Shaping an antibody Fv against a helix-turn-helix regulator

The target was a helix-turn-helix transcriptional regulator from Clostridia, possibly a single domain of the full protein. The site was a mostly helical surface, rich in charged side chains, with a short loop at one edge.

Target sequence: MGDRIRETRKRLNLTQEQLAESLDISVNYISEIERSLKHPSLQVFIKLIEVLDVSADYLLRDTVSTRNLYGDKVLGRKLERLTPKQRVALEALIDTYIEYLD

Starting antibody Fv: VH: QVQLQQSGPGLVKPSQTLSLTCGISGDSVSNSRYEWNWLRQSPSRGLEWLGRTYVSSIILNDYAVSMKSRITINPDTSRNQFSLQLNSVTPEDTAVYYCARIVLGRGRGGPVAFDVWGRGTLVTVSS VL: QSVLTQPPSASGTPGQRVTISCSGSSSNIGALHVNWYQQVPGKPPKLLIYYNDKRPSGVSDRFSGSKSGTSASLAISGLQSEDEADYYCEAEDGRTDEDVFGGGTKLTVL

In silico complex, binder last:
């Protein structure tokens, strides 16, 4: 994530200082995000997408699989209650259902 | 134990290309937790950062503003090394050249600093 | 010309406390963290202090760092003859995307 944020910022010829100003956050926070010391808050991440004019998918490509992108608050909380074995079982049920709909 | 092994010629003629290689043992040039850097040191200029390469699913290079027109840094994952090429050298490029690693990430404890250095290579630019 | 400004030399006697200053700008030290390196003649620099005031494993607690505004300071307490070396400060610059260094301070133990 951080490496793709830095790549995109540099492609747009923005300095860390300019990006920090656009997001109304500290230069240190931008540096920490880009160097993988911190993850951006959801609010900062949304602003990053808007300012960098880039998809969330691109920034998250190496961080989250596409099968996990529907992590809305309701479904995400339900999935957190499952053990690893239960998550595998749920995934298999979802795959079977999708094949059935085909 | 991570070690950086520098190699390359110690004498280069003016207008030619300075070319150095840094071999990595004990780690990988493609490890996304690290950035791989070139620096130099001379009595007149002190320590100067020249540029870096970072390798993950993408390759990200950064160069010092003063060097951008002449410098190339390339990772080589098959040989586990990274190179420096500096074109059109002059005697002002005479320096000890270092390769060095920056470690990224790991919360507040991650240094984001040059934690491992090569031994240095003196390069003299002279006729 | 180094981007960060250090005194070219410093000195002290064994057992004393010595400080080395590093002056930068709002785009580097003022906005981002500072690292310090020790260089014994004929050897590469060695990381001494990172992230303003943190010590890596194996560095004596006689070394300490601090930062205020656009300036940083390295302090060496209980000065020893083996502390005789060159000391460099370093920071990233958020305006140029570069790593910038001080000119170095030669510490002499009298």
């Amino acid at each position: 994530m951080g490496d793709r944020i830095r790549e995109t910022r540099k492609r747009l010829n923005l300095t860390q200082e300019q990006l920090a100003e656009s997001l109304d956050i500290s230069v240190n926070y931008i540096s920490e995000i880009e160097r993988s010391l911190k993850h951006p808050s959801l609010q900062v991440f949304i602003k990053l997408i808007e300012v960098l004019d880039v998809s969330a998918d691109y920034l998250l490509r190496d961080t989250v699989s596409t099968r996990n992108l529907y992590g809305d608050k309701v479904l995400g909380r339900k999935l957190e209650r499952l053990t690893p074995k239960q998550r595998v079982a749920l995934e298999a049920l979802i795959d079977t259902y999708i094949e059935y709909l085909d | 134990q991570v070690q950086l092994q520098q190699s390359g010629p110690g004498l280069v003629k003016p207008s030619q290309t300075l070319s150095l290689t840094c071999g990595i043992s004990g780690d990988s040039v493609s490890n996304s937790r690290y950035e791989w850097n070139w620096l130099r040191q001379s009595p007149s200029r002190g320590l100067e950062w020249l540029g870096r390469t970072y390798v993950s699913s993408i390759i990200l290079n950064d160069y010092a503003v003063s060097m951008k027109s002449r410098i190339t840094i390339n990772p080589d994952t098959s040989r586990n090394q990274f190179s420096l090429q500096l074109n059109s050298v002059t005697p002002e490029d005479t320096a000890v050249y270092y390769c060095a690693r920056i470690v990224l990430g790991r919360g507040r404890g991650g240094p984001v600093a040059f934690d491992v250095w090569g031994r240095g290579t003196l390069v003299t630019v002279s006729s | 010309q180094s981007v960060l400004t250090q005194p070219p030399s410093a000195s002290g006697t064994p057992g004393q406390r010595v400080t080395i200053s590093c002056s930068g700008s709002s785009s580097n030290i003022g906005a981002l963290h500072v690292n310090w390196y020790q260089q014994v003649p004929g050897k590469p620099p060695k990381l001494l202090i990172y992230y303003n005031d943190k010590r890596p494993s194996g560095v004596s607690d006689r070394f300490s760092g601090s930062k205020s505004g656009t300036s940083a300071s390295l302090a060496i307490s209980g000065l020893q003859s083996e502390d005789e070396a060159d000391y460099y400060c370093e920071a990233e610059d958020g305006r140029t995307d570069e790593d910038v260094f001080g000119g170095g301070t030669k510490l002499t133990v009298l």

Residues are numbered sequentially along each chain, without an antibody numbering scheme, and binder residues are marked VH or VL. At the start, CDR-H2 lay against the target helix carrying Asp3, Arg4 and Glu7, while CDR-H3 reached target Arg35 and Leu37. CDR-L1 covered target Val27 and Asn28, and CDR-L3 met target Gln16, Glu17 and several basic residues. All structures and outcomes here were computed, and none was confirmed by experiment. Each trial was compared with the parent sequence, meaning the best design up to that point.

Trial 1 changed VH serine 57 to isoleucine and VH arginine 106 to serine. The original serine hydrogen-bonded to target Arg4 and Asp62, while the arginine only grazed target Ser36 and Leu37. The variant ranked far lower and could not be placed reliably on the target. Losing the hydroxyl at VH 57 was a plausible cause, although the two changes were not separated.

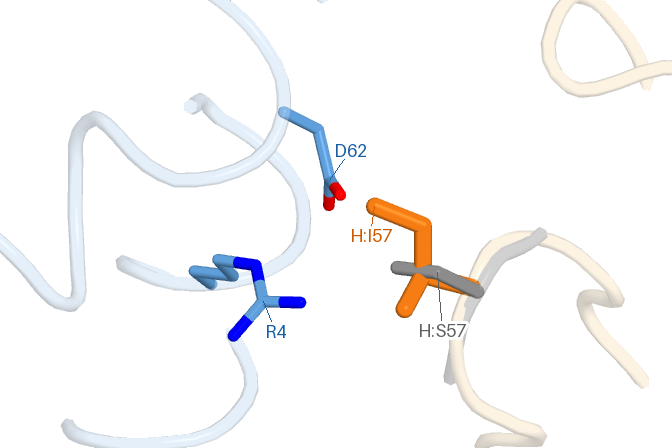
VH serine 57 to isoleucine, overlaid on the parent's pose near target Arg4 and Asp62, with the old side chain gray, the new one orange and target residues blue. Throughout, dashed lines are the polar contacts of just the one model drawn; the description keeps to bonds found in a majority of the models.

Trial 2 changed VH glycine 110 to asparagine and VL histidine 33 to threonine. The old residues lightly touched target Leu37 and Asn28, respectively. The calculation favored the pair, and both entered the parent sequence. The asparagine made no consistent target contact and the threonine still only brushed Asn28, so the contacts did not explain the gain.

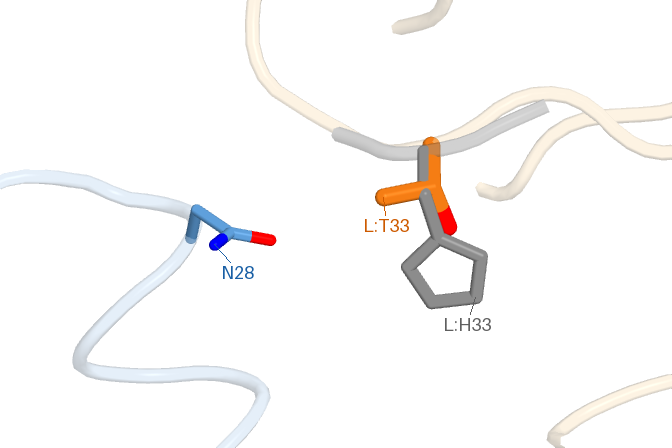
VL histidine 33 to threonine, beside target Asn28.

Trial 3 changed VH glycine 105, in marginal contact with target Leu37, to leucine. This ranked lower and was dropped. The leucine made the same faint contact, and VL Glu92 gained a hydrogen bond to target Ser31. Neither observation accounted for the decline.

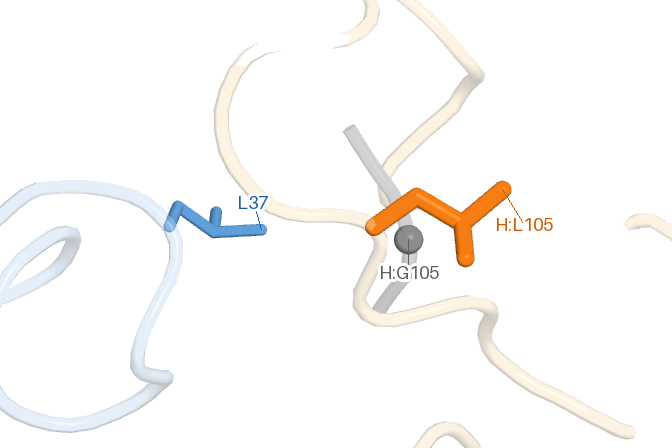
VH glycine 105 to leucine, beside target Leu37.

Trial 4 changed VL aspartate 97, which formed salt bridges with target Arg6 and Arg9, to threonine. The change was predicted to be strongly deleterious, and no dependable binding arrangement emerged. Threonine can hydrogen-bond, but it lacks the negative charge that probably suited these arginines.

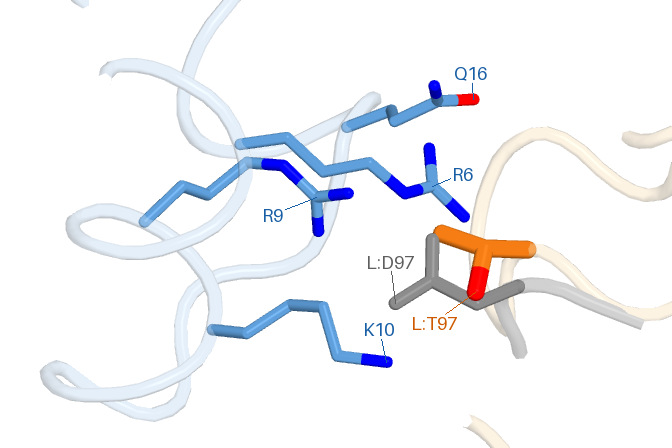
VL aspartate 97 to threonine, overlaid on the parent's pose near target Arg6, Arg9 and Lys10.

Trial 5 changed VH leucine 60 to lysine. The leucine rested against target Asp3, Arg6 and Glu7. The variant was expected to be a much weaker binder, and its position on the target was uncertain. The acidic neighbors might seem to invite lysine, but it probably sacrificed close nonpolar packing while bringing positive charge near target Arg6.

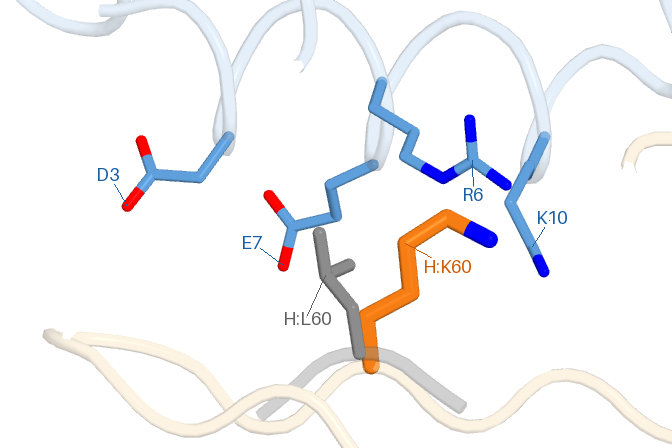
VH leucine 60 to lysine, overlaid on the parent's pose near target Asp3, Arg6, Glu7 and Lys10.

Trial 6 changed VL aspartate 97, the partner of target Arg6 and Arg9, to tyrosine. It ranked far lower, with no well-defined complex. A large aromatic side chain served no better than a small polar one, which pointed toward the missing charge as the shared problem.

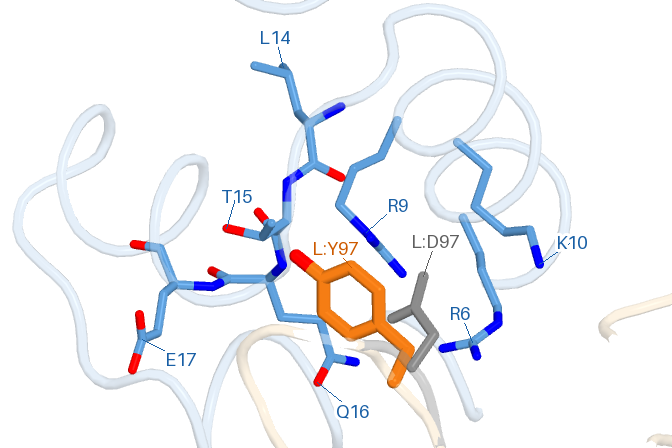
VL aspartate 97 to tyrosine, overlaid on the parent's pose near target Arg6, Arg9, Lys10 and Gln16.

Trial 7 changed VH isoleucine 58 to threonine and VL glycine 94 to phenylalanine. The isoleucine lay against target Asp3, Arg4 and Glu7, and the glycine made backbone-to-backbone hydrogen bonds with target Gln16 and Glu17. The calculation strongly disfavored the pair and gave no reliable placement. Threonine may have offered too little nonpolar surface, or the phenyl ring may have obstructed the close approach of the backbones.

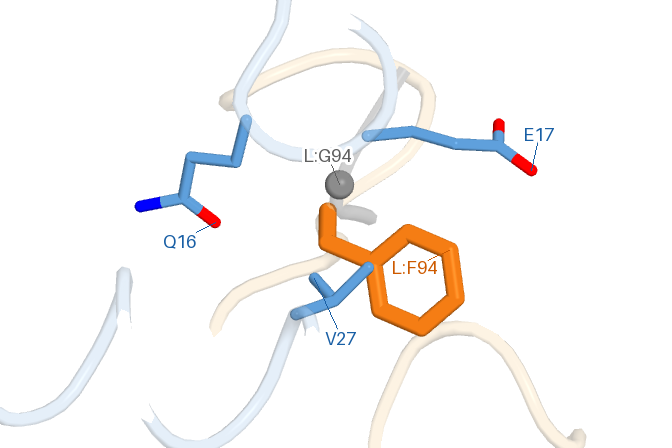
VL glycine 94 to phenylalanine, with target Gln16, Glu17 and Val27.

Trial 8 changed VH arginine 106, which only skimmed target Ser36, to glutamine. This was expected to enhance affinity and was carried forward. The glutamine formed a backbone-to-backbone hydrogen bond with target Ser36 and packed against Leu37, while VH Gly105 made a similar bond with target Arg35. Removing a positive charge near target Arg35 and Lys38 may have let the loops settle closer together.

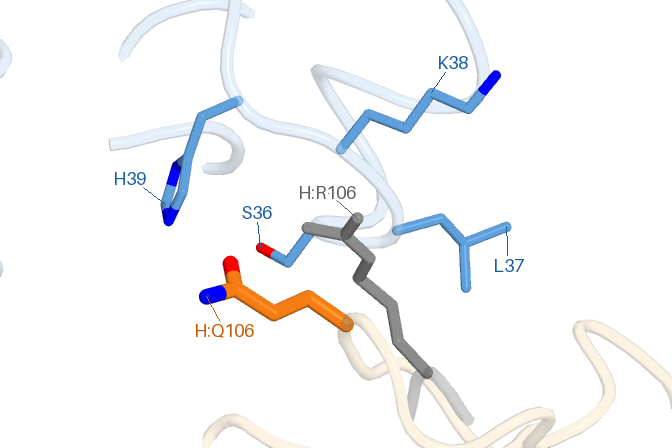
VH arginine 106 to glutamine, with the old binder overlaid on the new pose near target Ser36, Leu37 and Lys38.

Trial 9 changed VH glutamate 35 to tyrosine and VL glycine 94 to glutamate. The former had a salt bridge with target Arg35, and the latter bonded to the backbone of target Gln16 and Glu17. Together the changes were expected to reduce affinity sharply, and the binding geometry became uncertain. Either the lost charge pair or a new acidic side chain beside target Glu17 could have been responsible.

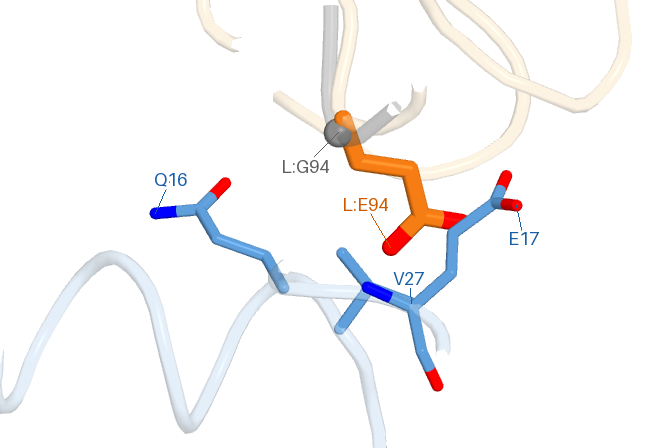
VL glycine 94 to glutamate, overlaid on the parent's pose near target Gln16, Glu17 and Val27.

Trial 10 changed VH arginine 108 to glutamate and VH proline 111 to alanine. Neither old residue consistently touched the target. The variant ranked higher and became the parent sequence. The new residues also lacked steady contacts, but VH Asn110 now hydrogen-bonded to target Glu32 and packed against Leu37. Meanwhile, VH Tyr54 lost its contacts with target Asp3, and VH Gly105 lost its bond to target Arg35. The benefit was probably indirect, arising from the shape or charge of CDR-H3, and could not be assigned to either change alone.

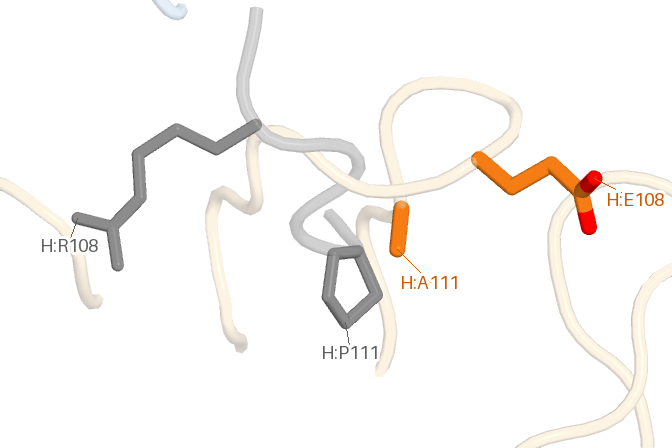
VH arginine 108 to glutamate and VH proline 111 to alanine, with no target residue close enough to draw.

Trial 11 changed VH serine 56, which hydrogen-bonded to target Asp3, to asparagine. It was predicted to be neutral and was not kept. Asparagine preserved the bond, and VH Tyr54 packed against Asp3 again. Either small hydrogen-bond donor apparently suited this spot.

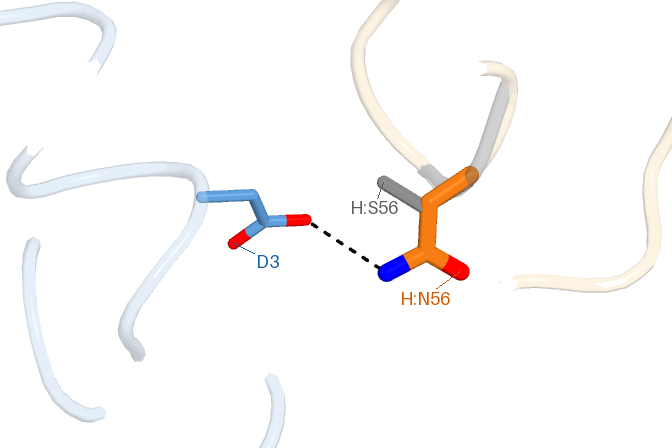
VH serine 56 to asparagine, beside target Asp3.

Trial 12 changed VH asparagine 110 to isoleucine. The asparagine bonded to target Glu32 and lay against Leu37. The variant ranked about the same, so the parent sequence stayed. Isoleucine made no lasting target contact, but VH Ala111 packed against target Leu37 and VH Tyr54 recovered its hydrogen bond and packing with target Asp3. These gains may have offset the losses.

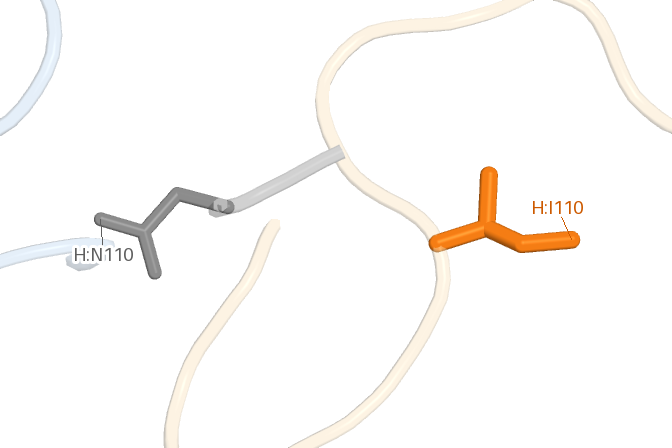
VH asparagine 110 to isoleucine, with the old binder overlaid on the new pose and no target residue close enough to draw.

Trial 13 changed VL tyrosine 51 to histidine and VL arginine 95 to valine. The tyrosine hydrogen-bonded to target Glu32, while the arginine both packed against target Glu17 and formed a salt bridge with it. Predicted affinity was essentially unchanged, and neither change was kept. Histidine had no regular target contact, valine retained only the packing, and VH Glu35 stopped packing against target Arg35. The lost polar bonds may have been worth little, as is common where water competes for them.

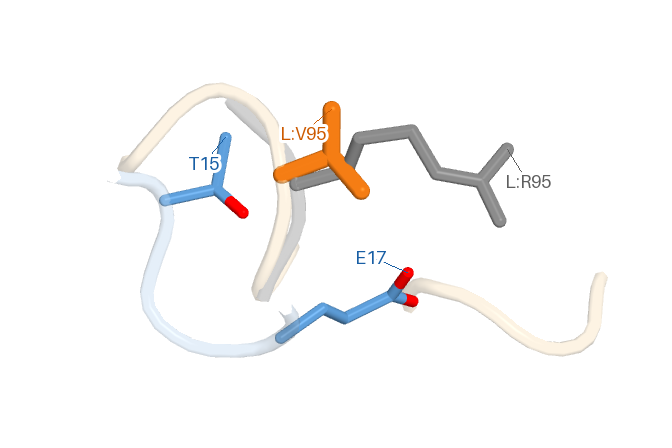
VL arginine 95 to valine, with target Thr15 and Glu17.

Trial 14 changed VH arginine 52 to serine and VL aspartate 97 to serine. The arginine sat near the like charges of target Arg6 and Arg35, while the aspartate paired with target Arg6 and Arg9. The variant was heavily disfavored by the calculation and had no trustworthy placement. Any relief of repulsion was probably outweighed by losing the aspartate, as trials 4 and 6 suggested, though removing the arginine could also have hurt.

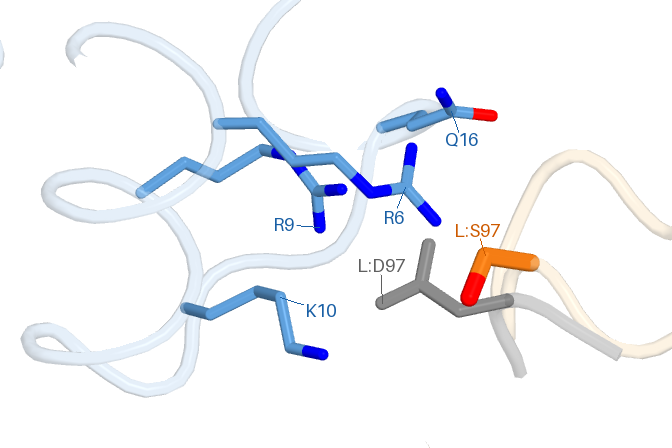
VL aspartate 97 to serine, overlaid on the parent's pose near target Arg6, Arg9 and Lys10.

Trial 15 again changed VH glycine 105, still just brushing target Leu37, to leucine. This time it was predicted to be beneficial and joined the parent sequence. The leucine itself hardly touched Leu37, but VH Gln106 gained packing against that residue and a hydrogen bond to its backbone. VH Glu35 lost its packing against target Arg35. Since trial 3, VH positions 106, 108 and 111 had changed, and the altered loop presumably accommodated leucine better.

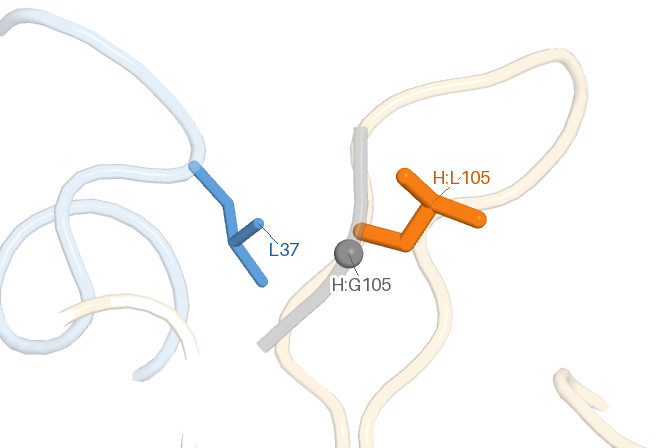
VH glycine 105 to leucine, shown with target Leu37.

Trial 16 changed VH leucine 104 to aspartate and VL glycine 94 to tyrosine. The leucine rested on target Arg35, and the glycine held the backbone of target Gln16 and Glu17. The pair ranked far lower, without a reliable model of the complex. Lost packing may have contributed, but every variant replacing VL Gly94 had now fared badly. That suggested little room for a side chain there, although a second change was always present.

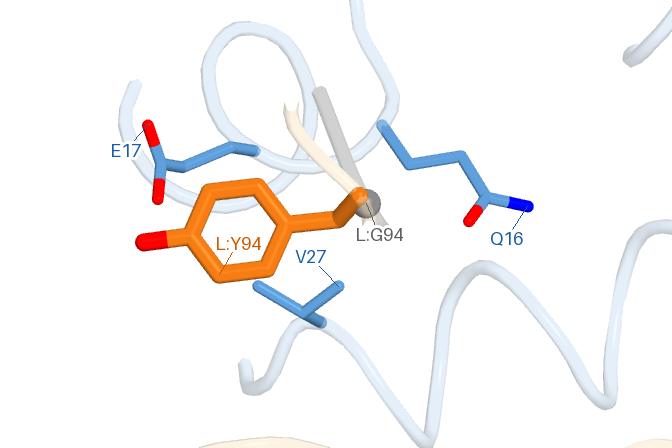
VL glycine 94 to tyrosine, overlaid on the parent's pose near target Gln16, Glu17 and Val27.

Trial 17 changed VH arginine 52 to tryptophan and VL serine 27 to lysine. The arginine lay near target Arg6 and Arg35, and the serine grazed target Glu17. The result was expected to be a far weaker binder. Tryptophan packed against target Arg6, which also gained a salt bridge from VH Glu35, and lysine packed against target Glu17 and paired with its charge. However, VL Asp97 lost its bridge to Arg6, VL Arg95 lost its bridge to Glu17, and the VH Asn61 backbone lost its hydrogen bond to target Lys10. The new contacts seemed to displace existing ones, with neither change clearly to blame.

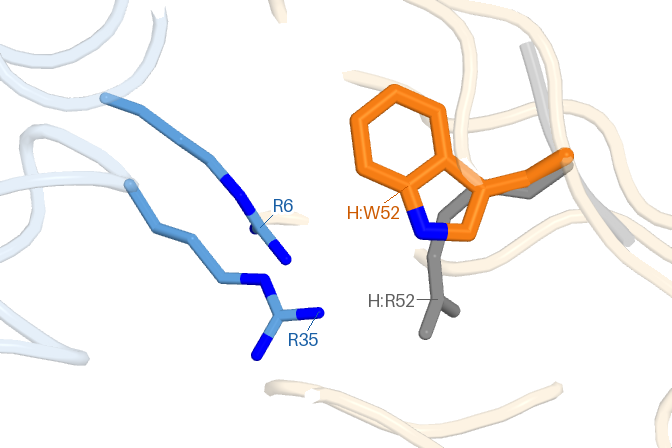
VH arginine 52 to tryptophan, with target Arg6 and Arg35.

Trial 18 changed VH asparagine 110 back to glycine. The asparagine hydrogen-bonded to target Glu32 and packed against both Glu32 and Leu37. The reversal ranked lower. Glycine scarcely touched either residue, and VH Gln106 traded its Leu37 contacts for a bond to the backbone of target Ser36. VH Glu35 regained packing with target Arg35, and VL Tyr51 bonded to target Asn28. Because isoleucine had been tolerated earlier, the cost may have come more from glycine's flexibility than from the missing hydrogen bond.

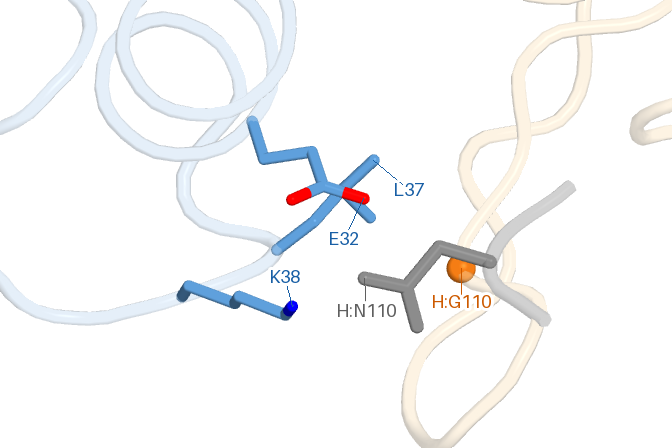
VH asparagine 110 to glycine, with target Glu32, Leu37 and Lys38.

The best design came from trial 15. It ranked far higher than the start, and its interface was predicted with confidence. It carried VL histidine 33 to threonine and, in VH, glycine 105 to leucine, arginine 106 to glutamine, arginine 108 to glutamate, glycine 110 to asparagine and proline 111 to alanine.

Final sequence: VH: QVQLQQSGPGLVKPSQTLSLTCGISGDSVSNSRYEWNWLRQSPSRGLEWLGRTYVSSIILNDYAVSMKSRITINPDTSRNQFSLQLNSVTPEDTAVYYCARIVLLQGEGNAVAFDVWGRGTLVTVSS VL: QSVLTQPPSASGTPGQRVTISCSGSSSNIGALTVNWYQQVPGKPPKLLIYYNDKRPSGVSDRFSGSKSGTSASLAISGLQSEDEADYYCEAEDGRTDEDVFGGGTKLTVL

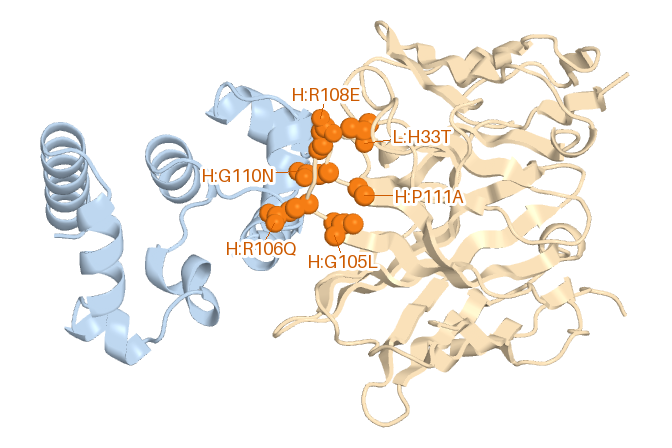
The final complex, with the target pale blue, the binder pale orange and side chains that differ from the start as orange spheres.

For this target, the predictions favored a binder that met basic residues with acidic ones. The clearest case was VL Asp97, facing target Arg6 and Arg9, where every uncharged replacement tried ranked far lower. VH Glu35 and VL Glu92 paired with target Arg35, and VH Asp62 with target Arg6 and Lys10, though none was tested alone. Nonpolar side chains supplied the packing: VH Ile58 and Leu60 on the target's first helix, VH Leu104 and Val112 on target Arg35, and VL Ala31 and Leu32 on target Val27. The favored designs also kept small polar residues at VH 56 and 57, and glycine at VL 94 against the target backbone.

The predictions argued against lysine at VH 60, glycine at VH 110 and, less directly, large side chains at VL 94. The room for improvement lay mainly in CDR-H3, where they favored a less positively charged loop, with VH Gln106 and Asn110 meeting target Leu37 and Asn110 also reaching target Glu32. Leucine at VH 105 was favored only after the surrounding loop had changed.